A lone histidine stands near one end of the binding site on the bacterial protein GrpE, at the edge of a long, mostly helical surface rich in alanine, leucine and phenylalanine. The starting design is a 67-residue minibinder that lays two helices, joined by a loop, along this surface.

Target sequence: MSDSYHEFLEDEGEVKAEVAASEDAVTSDIADLALAESQRDEYLGALQRLQADFENYRKRVARAADEAGDRAAGSLILAILPVLDAFDLAASHFGESASDEAAAFVQSRALLLDTLVKQGLERIDEDGATFDPTIHDAVAHVDGGEESTPVLDGVLRAGYRWRGAVLRPAMVRVRG

Starting design: MSSFERSAELARRAMRESERALRRLIAAPGPVTPEERRELERALRTQRRAMADFDALAERLRRRLAR

Predicted structure:
């Protein structure tokens, strides 16, 4: 190291100014580093929040796609309901007969209905249940008194749910 | 296999099996009234129509879900 740079070429005022400037530069670098680290932490936090938001968005899109598939399956099942209605009507003609024909008809209906029930179909046809306007359509009323919640007096046409969603309400007569 | 395709396949199979059983019932000799026979034949026609409509609808929905 050359000795000439620190000996007698600088007055005390100029040396103090250089030391003060050097100390100010170090202090400024420390502050710049702290600011940069704080900004890095802020940006990292924002990136982490954005990543979480994106993952949540992806989950919502996947759920919406699954729900669309389930609604489409429900539309298919809705197209089958007239068959179940025709079976219900035919069953009313056989009554509670023990004939071979009645038994064979019950088997035909069961092949269709039981399979659909296993896949998520639910029949809405319980007499005496409490009236629920989300799953029942009251098309007739019978005076039942003053004290109680309306109940089903009869099911005129079965309703159906598919995997929790009502495909069509049951047509009911209500007492109450 | 997707939930939609599984549901469609199982429902189609169930309708086919039920139609077959109903057809056998109608073809078999037995003591049914003319009214009962008419109702069974109506149910069979309804089921066959529903099977055709079901297949057409399933194909349309399959295409929509693939997009």
């Amino acid at each position: 190291m050359s000795d000439s740079y620190h000996e007698f070429l600088e007055d005390e005022g100029e040396v103090k100014a250089e030391v003060a400037a050097s100390e100010d530069a170090v202090t400024s670098d420390i502050a710049d580093l702290a600011l940069a680290e704080s900004q890095r932490d802020e940006y990292l936090g924002a990136l982490q929040r954005l990543q979480a938001d994106f993952e949540n968005y992806r989950k919502r899109v996947a759920r919406a796609a699954d729900e669309a598939g389930d609604r489409a399956a429900g539309s298919l099942i809705l197209a089958i309901l007239p068959v179940l209605d025709a079976f219900d009507l035919a069953a009313s003609h056989f009554g509670e007969s023990a004939s071979d024909e009645a038994a064979a008809f019950v088997q035909s209906r069961a092949l269709l209905l039981d399979t659909l029930v296993k896949q998520g179909l639910e029949r809405i046809d319980e007499d005496g249940a409490t009236f629920d306007p989300t799953i029942h359509d009251a098309v007739a009323h019978v005076d039942g008194g003053e004290e109680s919640t309306p109940v089903l007096d009869g099911v005129l046409r079965a309703g159906y749910r598919w995997r929790g969603a009502v495909l069509r309400p049951a047509m009911v007569r209500v007492r109450g | 296999m997707s939930s939609f395709e599984r549901s469609a396949e199982l429902a189609r199979r169930a309708m086919r099996e039920s139609e077959r059983a109903l057809r056998r019932l109608i073809a078999a000799p037995g003591p049914v009234t003319p009214e009962e026979r008419r109702e069974l034949e109506r149910a069979l026609r309804t089921q066959r129509r529903a099977m055709a409509d079901f297949d057409a609808l399933a194909e349309r929905l399959r295409r929509r879900l693939a997009r």

The structures here are models, and every gain or loss in binding is a prediction drawn from them, with nothing measured. Each mutant carries two edits to the binder and is compared with the running best, initially the starting design.

The first mutant pairs Q47E with F54Y, both in helix 2, and predicted affinity falls sharply. In the starting design, Q47 rests against the target's V83, and F54 against its L76 and I80. The mutant cannot be placed reliably, so its contacts are unknown. A charge and a hydroxyl may both be costly beside these nonpolar side chains.

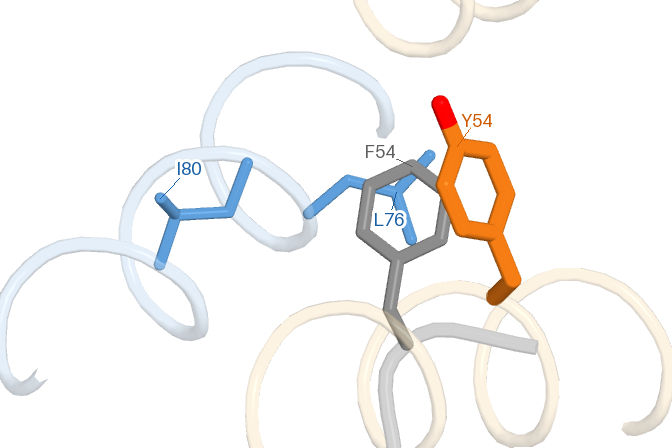
F54Y near the target's L76 and I80, with the mutant laid onto the earlier design's pose, the old side chain in gray, the new one in orange and target residues in blue. The close-ups each come from a single predicted structure, whose polar contacts are dashed; the discussion ignores those that don't recur across predictions.

S18W in helix 1 with E39Y in helix 2 makes a much poorer predicted binder. Before the edits, S18 hydrogen-bonds to the backbone of the target's S108, and E39 lies against the target's histidine, H93. No dependable binding mode emerges afterward. Tryptophan lacks serine's hydroxyl and needs far more room, a plausible cause, though the tyrosine's share is unknown.

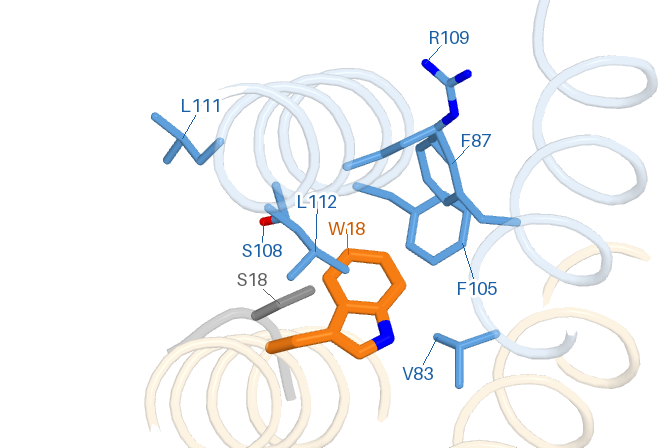
S18W among the target's F87, F105, S108 and L112.

A14L and E36D together are predicted to impair binding. A14, in helix 1, sits against the target's L112 and T115, while E36, in helix 2, reaches its F94. The mutant's placement is uncertain, but leucine may overfill a space that suits a methyl group, and the shorter aspartate may bring its charge too near the ring.

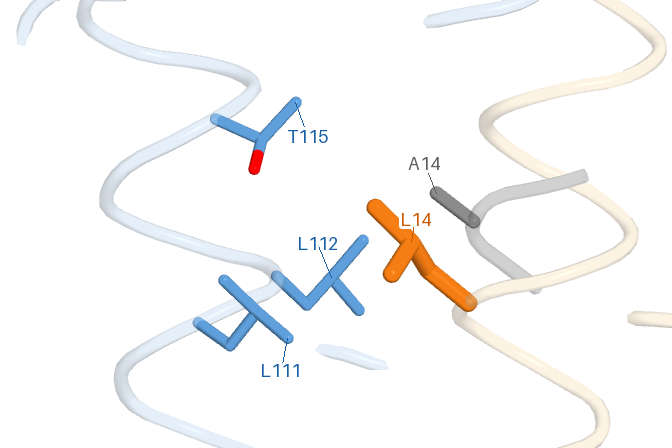
A14L beside the target's L111, L112 and T115.

With Q47M and F54L, the design is inferior by the score. Both new side chains are nonpolar, like the target's V83, L76 and I80 that the originals touch, yet the model finds no convincing arrangement. Hydrophobicity alone is evidently not enough, and shape may matter at one or both positions.

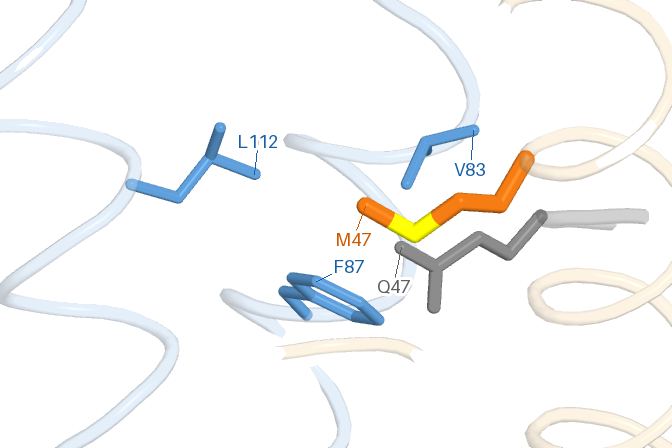
Q47M near the target's V83, F87 and L112.

Predicted affinity falls with L25A and F54H. L25, late in helix 1, spans the target's E101, A104 and F105, whereas alanine reaches only A104. H54 keeps the target's L76 but loses I80. Elsewhere, the binder's F4 and A58 part from L76, and its P31 from E101. Thinner nonpolar coverage is the likely cost.

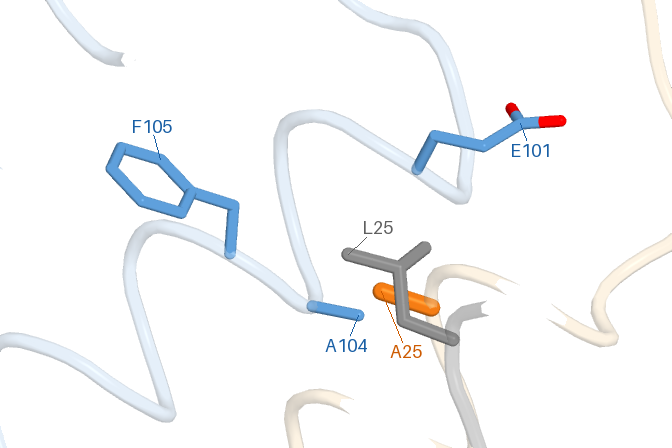
L25A beside the target's E101, A104 and F105.

The mutant combining S7A and T46N is far inferior by the score. S7, early in helix 1, hydrogen-bonds to the target's R163, which an alanine side chain cannot do. T46, in helix 2, meets the target's P82 and A86, and asparagine would put a polar amide there. Either could matter, and the modeled complex is too uncertain to tell.

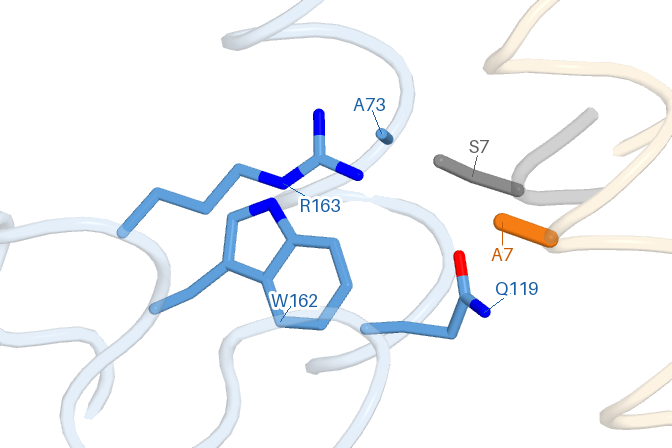
S7A near the target's A73, Q119, W162 and R163.

L10K and A21L, both in helix 1, give a poorer predicted binder. Position 10 still touches the target's Q119 and position 21 its S108, and the binder's S18 even gains hydrogen bonds to S108. These contacts do not explain the decline. The starting design remains the running best.

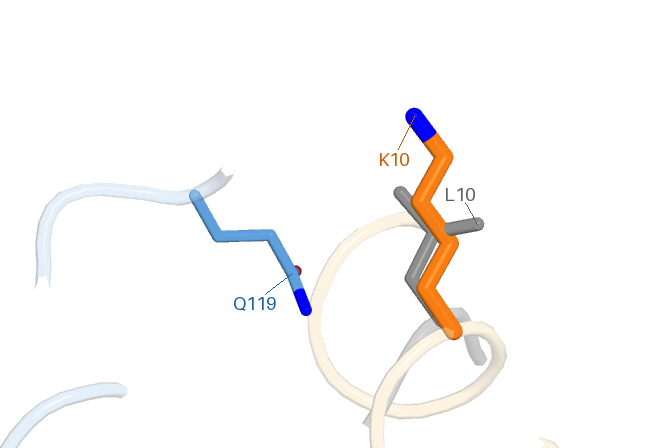
L10K beside the target's Q119.

With L10I and E39F, predicted affinity rises sharply. I10 meets the target's Q119 as leucine does. Where E39 touches only H93, F39 covers the target's L89, A90 and H93, trading a carboxylate for a ring suited to that largely nonpolar patch. Elsewhere, the binder's S3 gains a hydrogen bond to D70, its F4 reaches G69, and its L22 meets F87.

The phenylalanine is the more visible explanation, but neither edit is tested alone. Its success also suggests that the earlier mutant carrying the similar E39Y suffers from S18W, unless tyrosine's hydroxyl is itself a problem. Both edits are carried forward in the new running best.

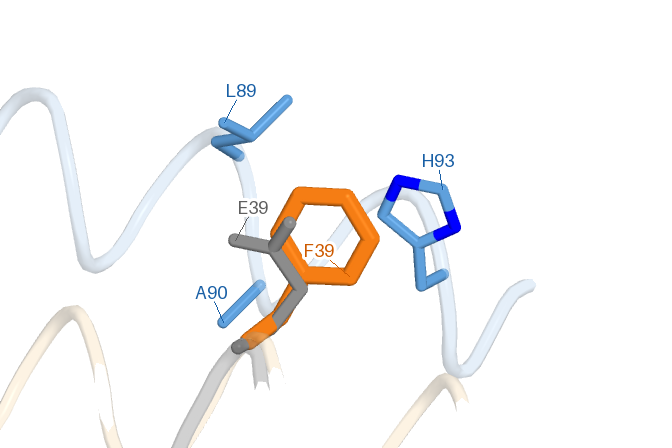
E39F beside the target's L89, A90 and H93.

P31T and Q47W are predicted to impair binding severely. P31, in the binder's loop, leans on the target's E101, and Q47 on its V83. The mutant has no trustworthy placement. Losing proline may loosen the turn between the helices, and tryptophan may be too bulky for position 47.

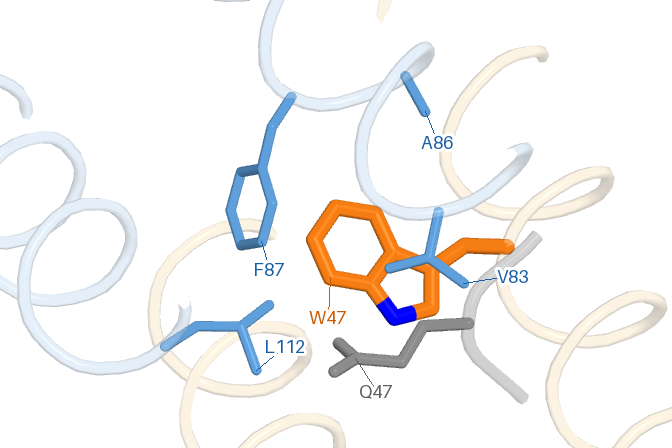
Q47W near the target's V83, A86, F87 and L112.

Pairing S18W with T46W gives a design far inferior by the score. In the running best, S18 touches the target's L112 as well as bonding to the S108 backbone, and T46 fits against its P82, V83 and A86. The mutant's contacts cannot be established. Both positions look too confined for an indole, and S18W now accompanies a large loss with two different partners.

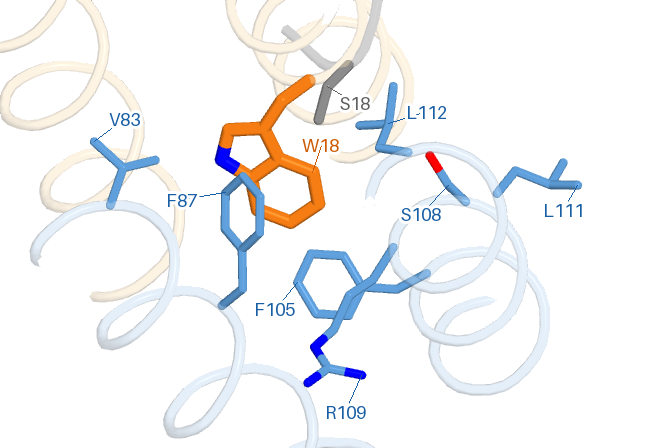
S18W surrounded by the target's V83, F87, S108 and L112.

Predicted affinity falls steeply for F4H and L22Y, both in helix 1. F4 lies across the target's G69, A72, A73 and L76, while L22 touches its F87 and makes a backbone hydrogen bond with S108. The model cannot settle on a complex. Each edit brings a polar group to a largely nonpolar contact, and tyrosine adds bulk too.

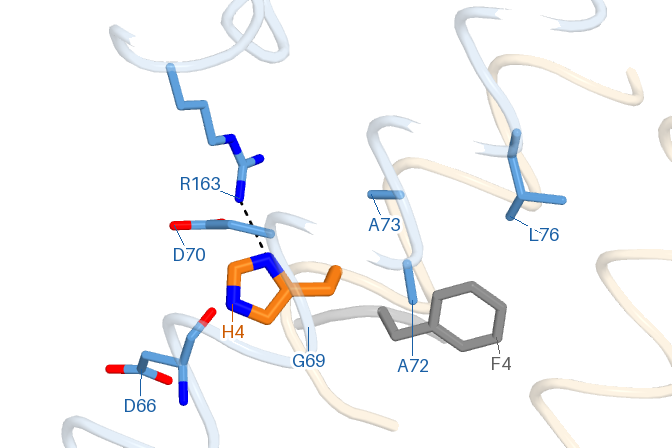
F4H near the target's G69, A72, A73 and L76.

I10M with A21I is a much poorer predicted binder. M10 adds the target's T115 to its Q119 contact, and I21 still meets S108. However, the binder's L22 loses its backbone hydrogen bond with S108, its A43 leaves A86, and its L61 leaves S75. Both mutants that enlarge A21 fare worse, so a bigger residue there may hinder seating, although both also alter position 10.

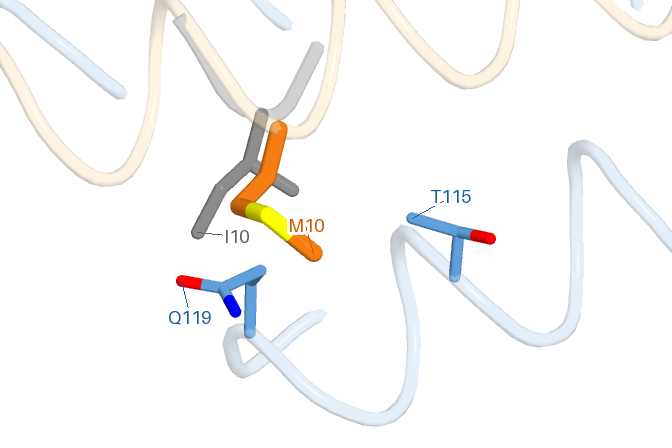
I10M beside the target's T115 and Q119.

E17L and L22M, in helix 1, are predicted to improve binding. Position 17 only grazes the target's L111, whether as glutamate or leucine. M22 keeps the contact with the target's F87 and adds F105, and it rests against S108 in place of the earlier backbone hydrogen bond. A flexible, sulfur-bearing chain plausibly suits the space beside two aromatic rings, though losing the charge at 17 could also help. This mutant becomes the running best, with both edits kept.

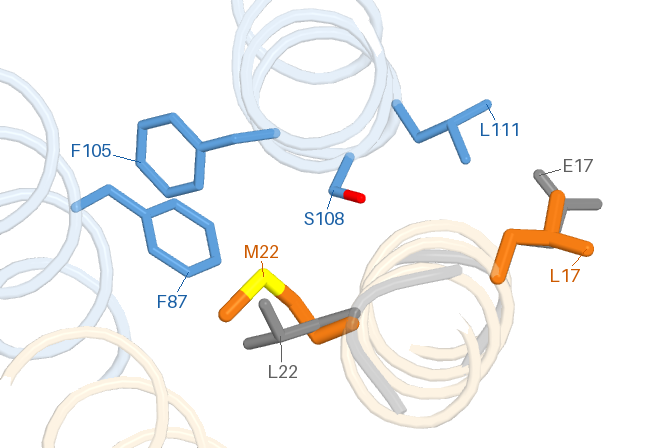
L22M and E17L with the target's F87, F105, S108 and L111.

The mutant with S3Y and E36F is far inferior by the score. S3, at the start of helix 1, hydrogen-bonds to the target's D70 and R163, and E36 touches its F94. No credible placement results. Tyrosine keeps a hydroxyl but holds it much farther out, probably beyond serine's partners; the effect of F36 cannot be separated.

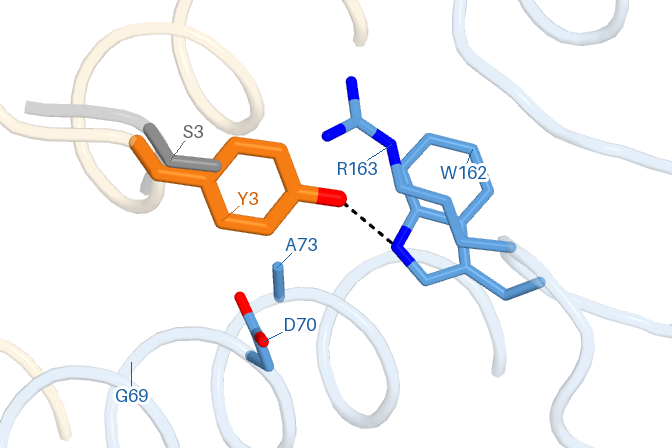
S3Y near the target's G69, D70, W162 and R163.

S18V and L25M bring a large fall in predicted affinity, and how this mutant sits is unresolved. Valine cannot make serine's side-chain hydrogen bond to the target's S108 backbone, a lack it shares with tryptophan, so the hydroxyl may matter as well as size. Methionine may also fit the target's E101, A104 and F105 less snugly than leucine.

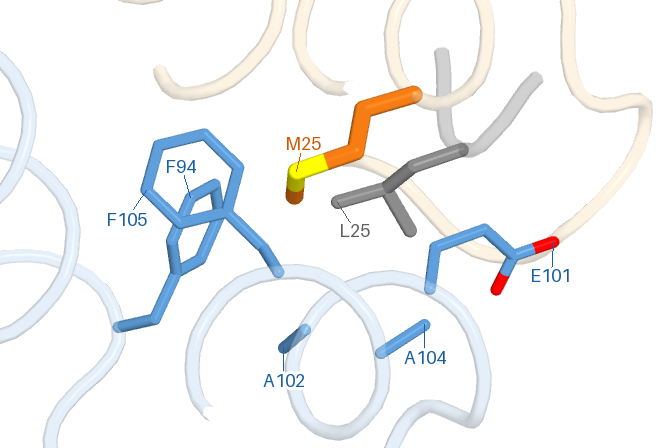
L25M near the target's F94, E101, A104 and F105.

M22F with Q47M is predicted to impair binding greatly. F22 keeps the target's F87 and F105 and exchanges S108 for A86, while M47 still meets V83. New contacts join the binder's S18 to F87, A28 to E101 and V32 to F94. Toward the start of helix 1, though, F4 loses G69, A14 loses L112, and S7 loses its hydrogen bond to R163. A rigid ring at 22 may shift the helix, consistent with the L22Y result, but Q47M also appears in an earlier losing mutant.

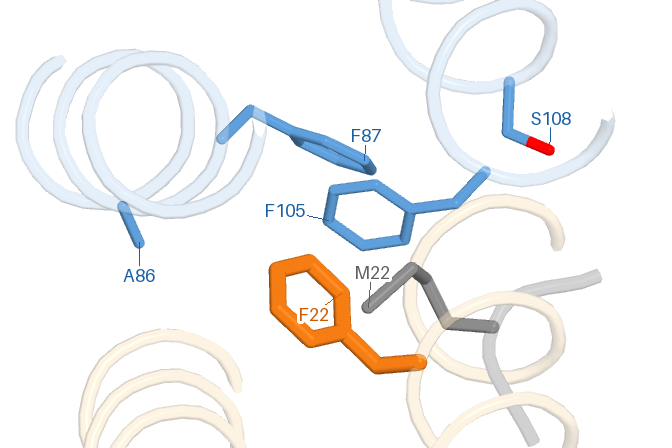
M22F among the target's A86, F87, F105 and S108.

F54I and L65M, both in helix 2, yield a much poorer predicted binder. In the running best, F54 touches the target's L76, and L65 covers its A68, G69 and A72. The mutant's position is too doubtful to read contacts from. Isoleucine is smaller than phenylalanine and less favorable in a helix, and methionine may sit less firmly on that flat patch.

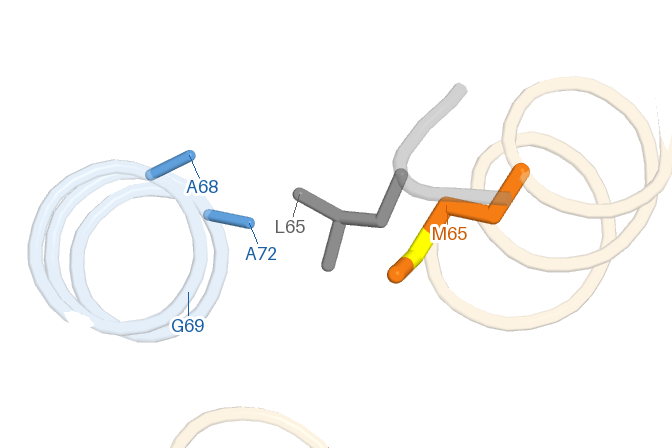
L65M near the target's A68, G69 and A72, with the mutant laid onto the earlier design's pose.

The best design overall carries L10I, E17L, L22M and E39F. It is a far better predicted binder than the starting design, and its interface is modeled with confidence.

Final design: MSSFERSAEIARRAMRLSERAMRRLIAAPGPVTPEERRFLERALRTQRRAMADFDALAERLRRRLAR

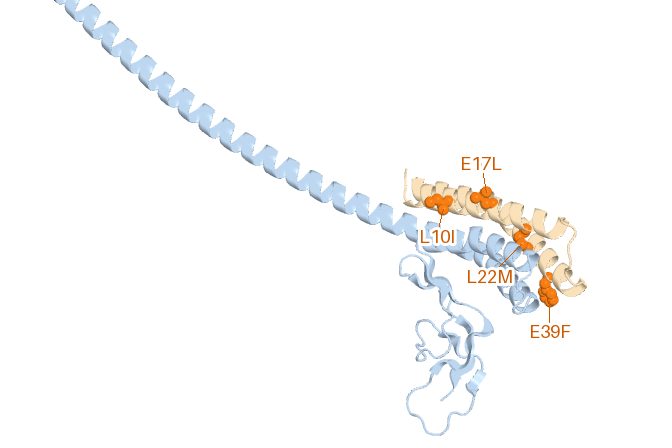
The whole final complex, with the target in pale blue, the binder in pale orange and the side chains that differ from the start as orange spheres.

For this target, the predictions favor broad nonpolar coverage held in place by a few small polar residues, though paired edits leave each single preference an inference. The clearest opportunities are a phenylalanine at binder position 39, over the target's L89, A90 and H93, and a methionine at 22, against its F87 and F105. Their companions, I10 and L17, show little change in contacts but may contribute.

The favored binder keeps F4 and F54 against the target's L76, which its unedited L57 and L61 also cover, along with L25 against F105 and L65 over A68, G69 and A72. It keeps serines at 3, 7 and 18 for hydrogen bonds to the target's D70, R163 and S108 backbone, and alanines at 14 and 21, where room appears limited. Its P31, E36, T46 and Q47 are best left in place on this evidence, since every mutant that changes them is predicted to bind less well.

The predictions argue against bulk at the binder's small-residue positions, aromatic rings at 22, and added polar groups facing the target's nonpolar patches. Extra contacts around one edit are a poor guide when the rest of the binder loses its seating.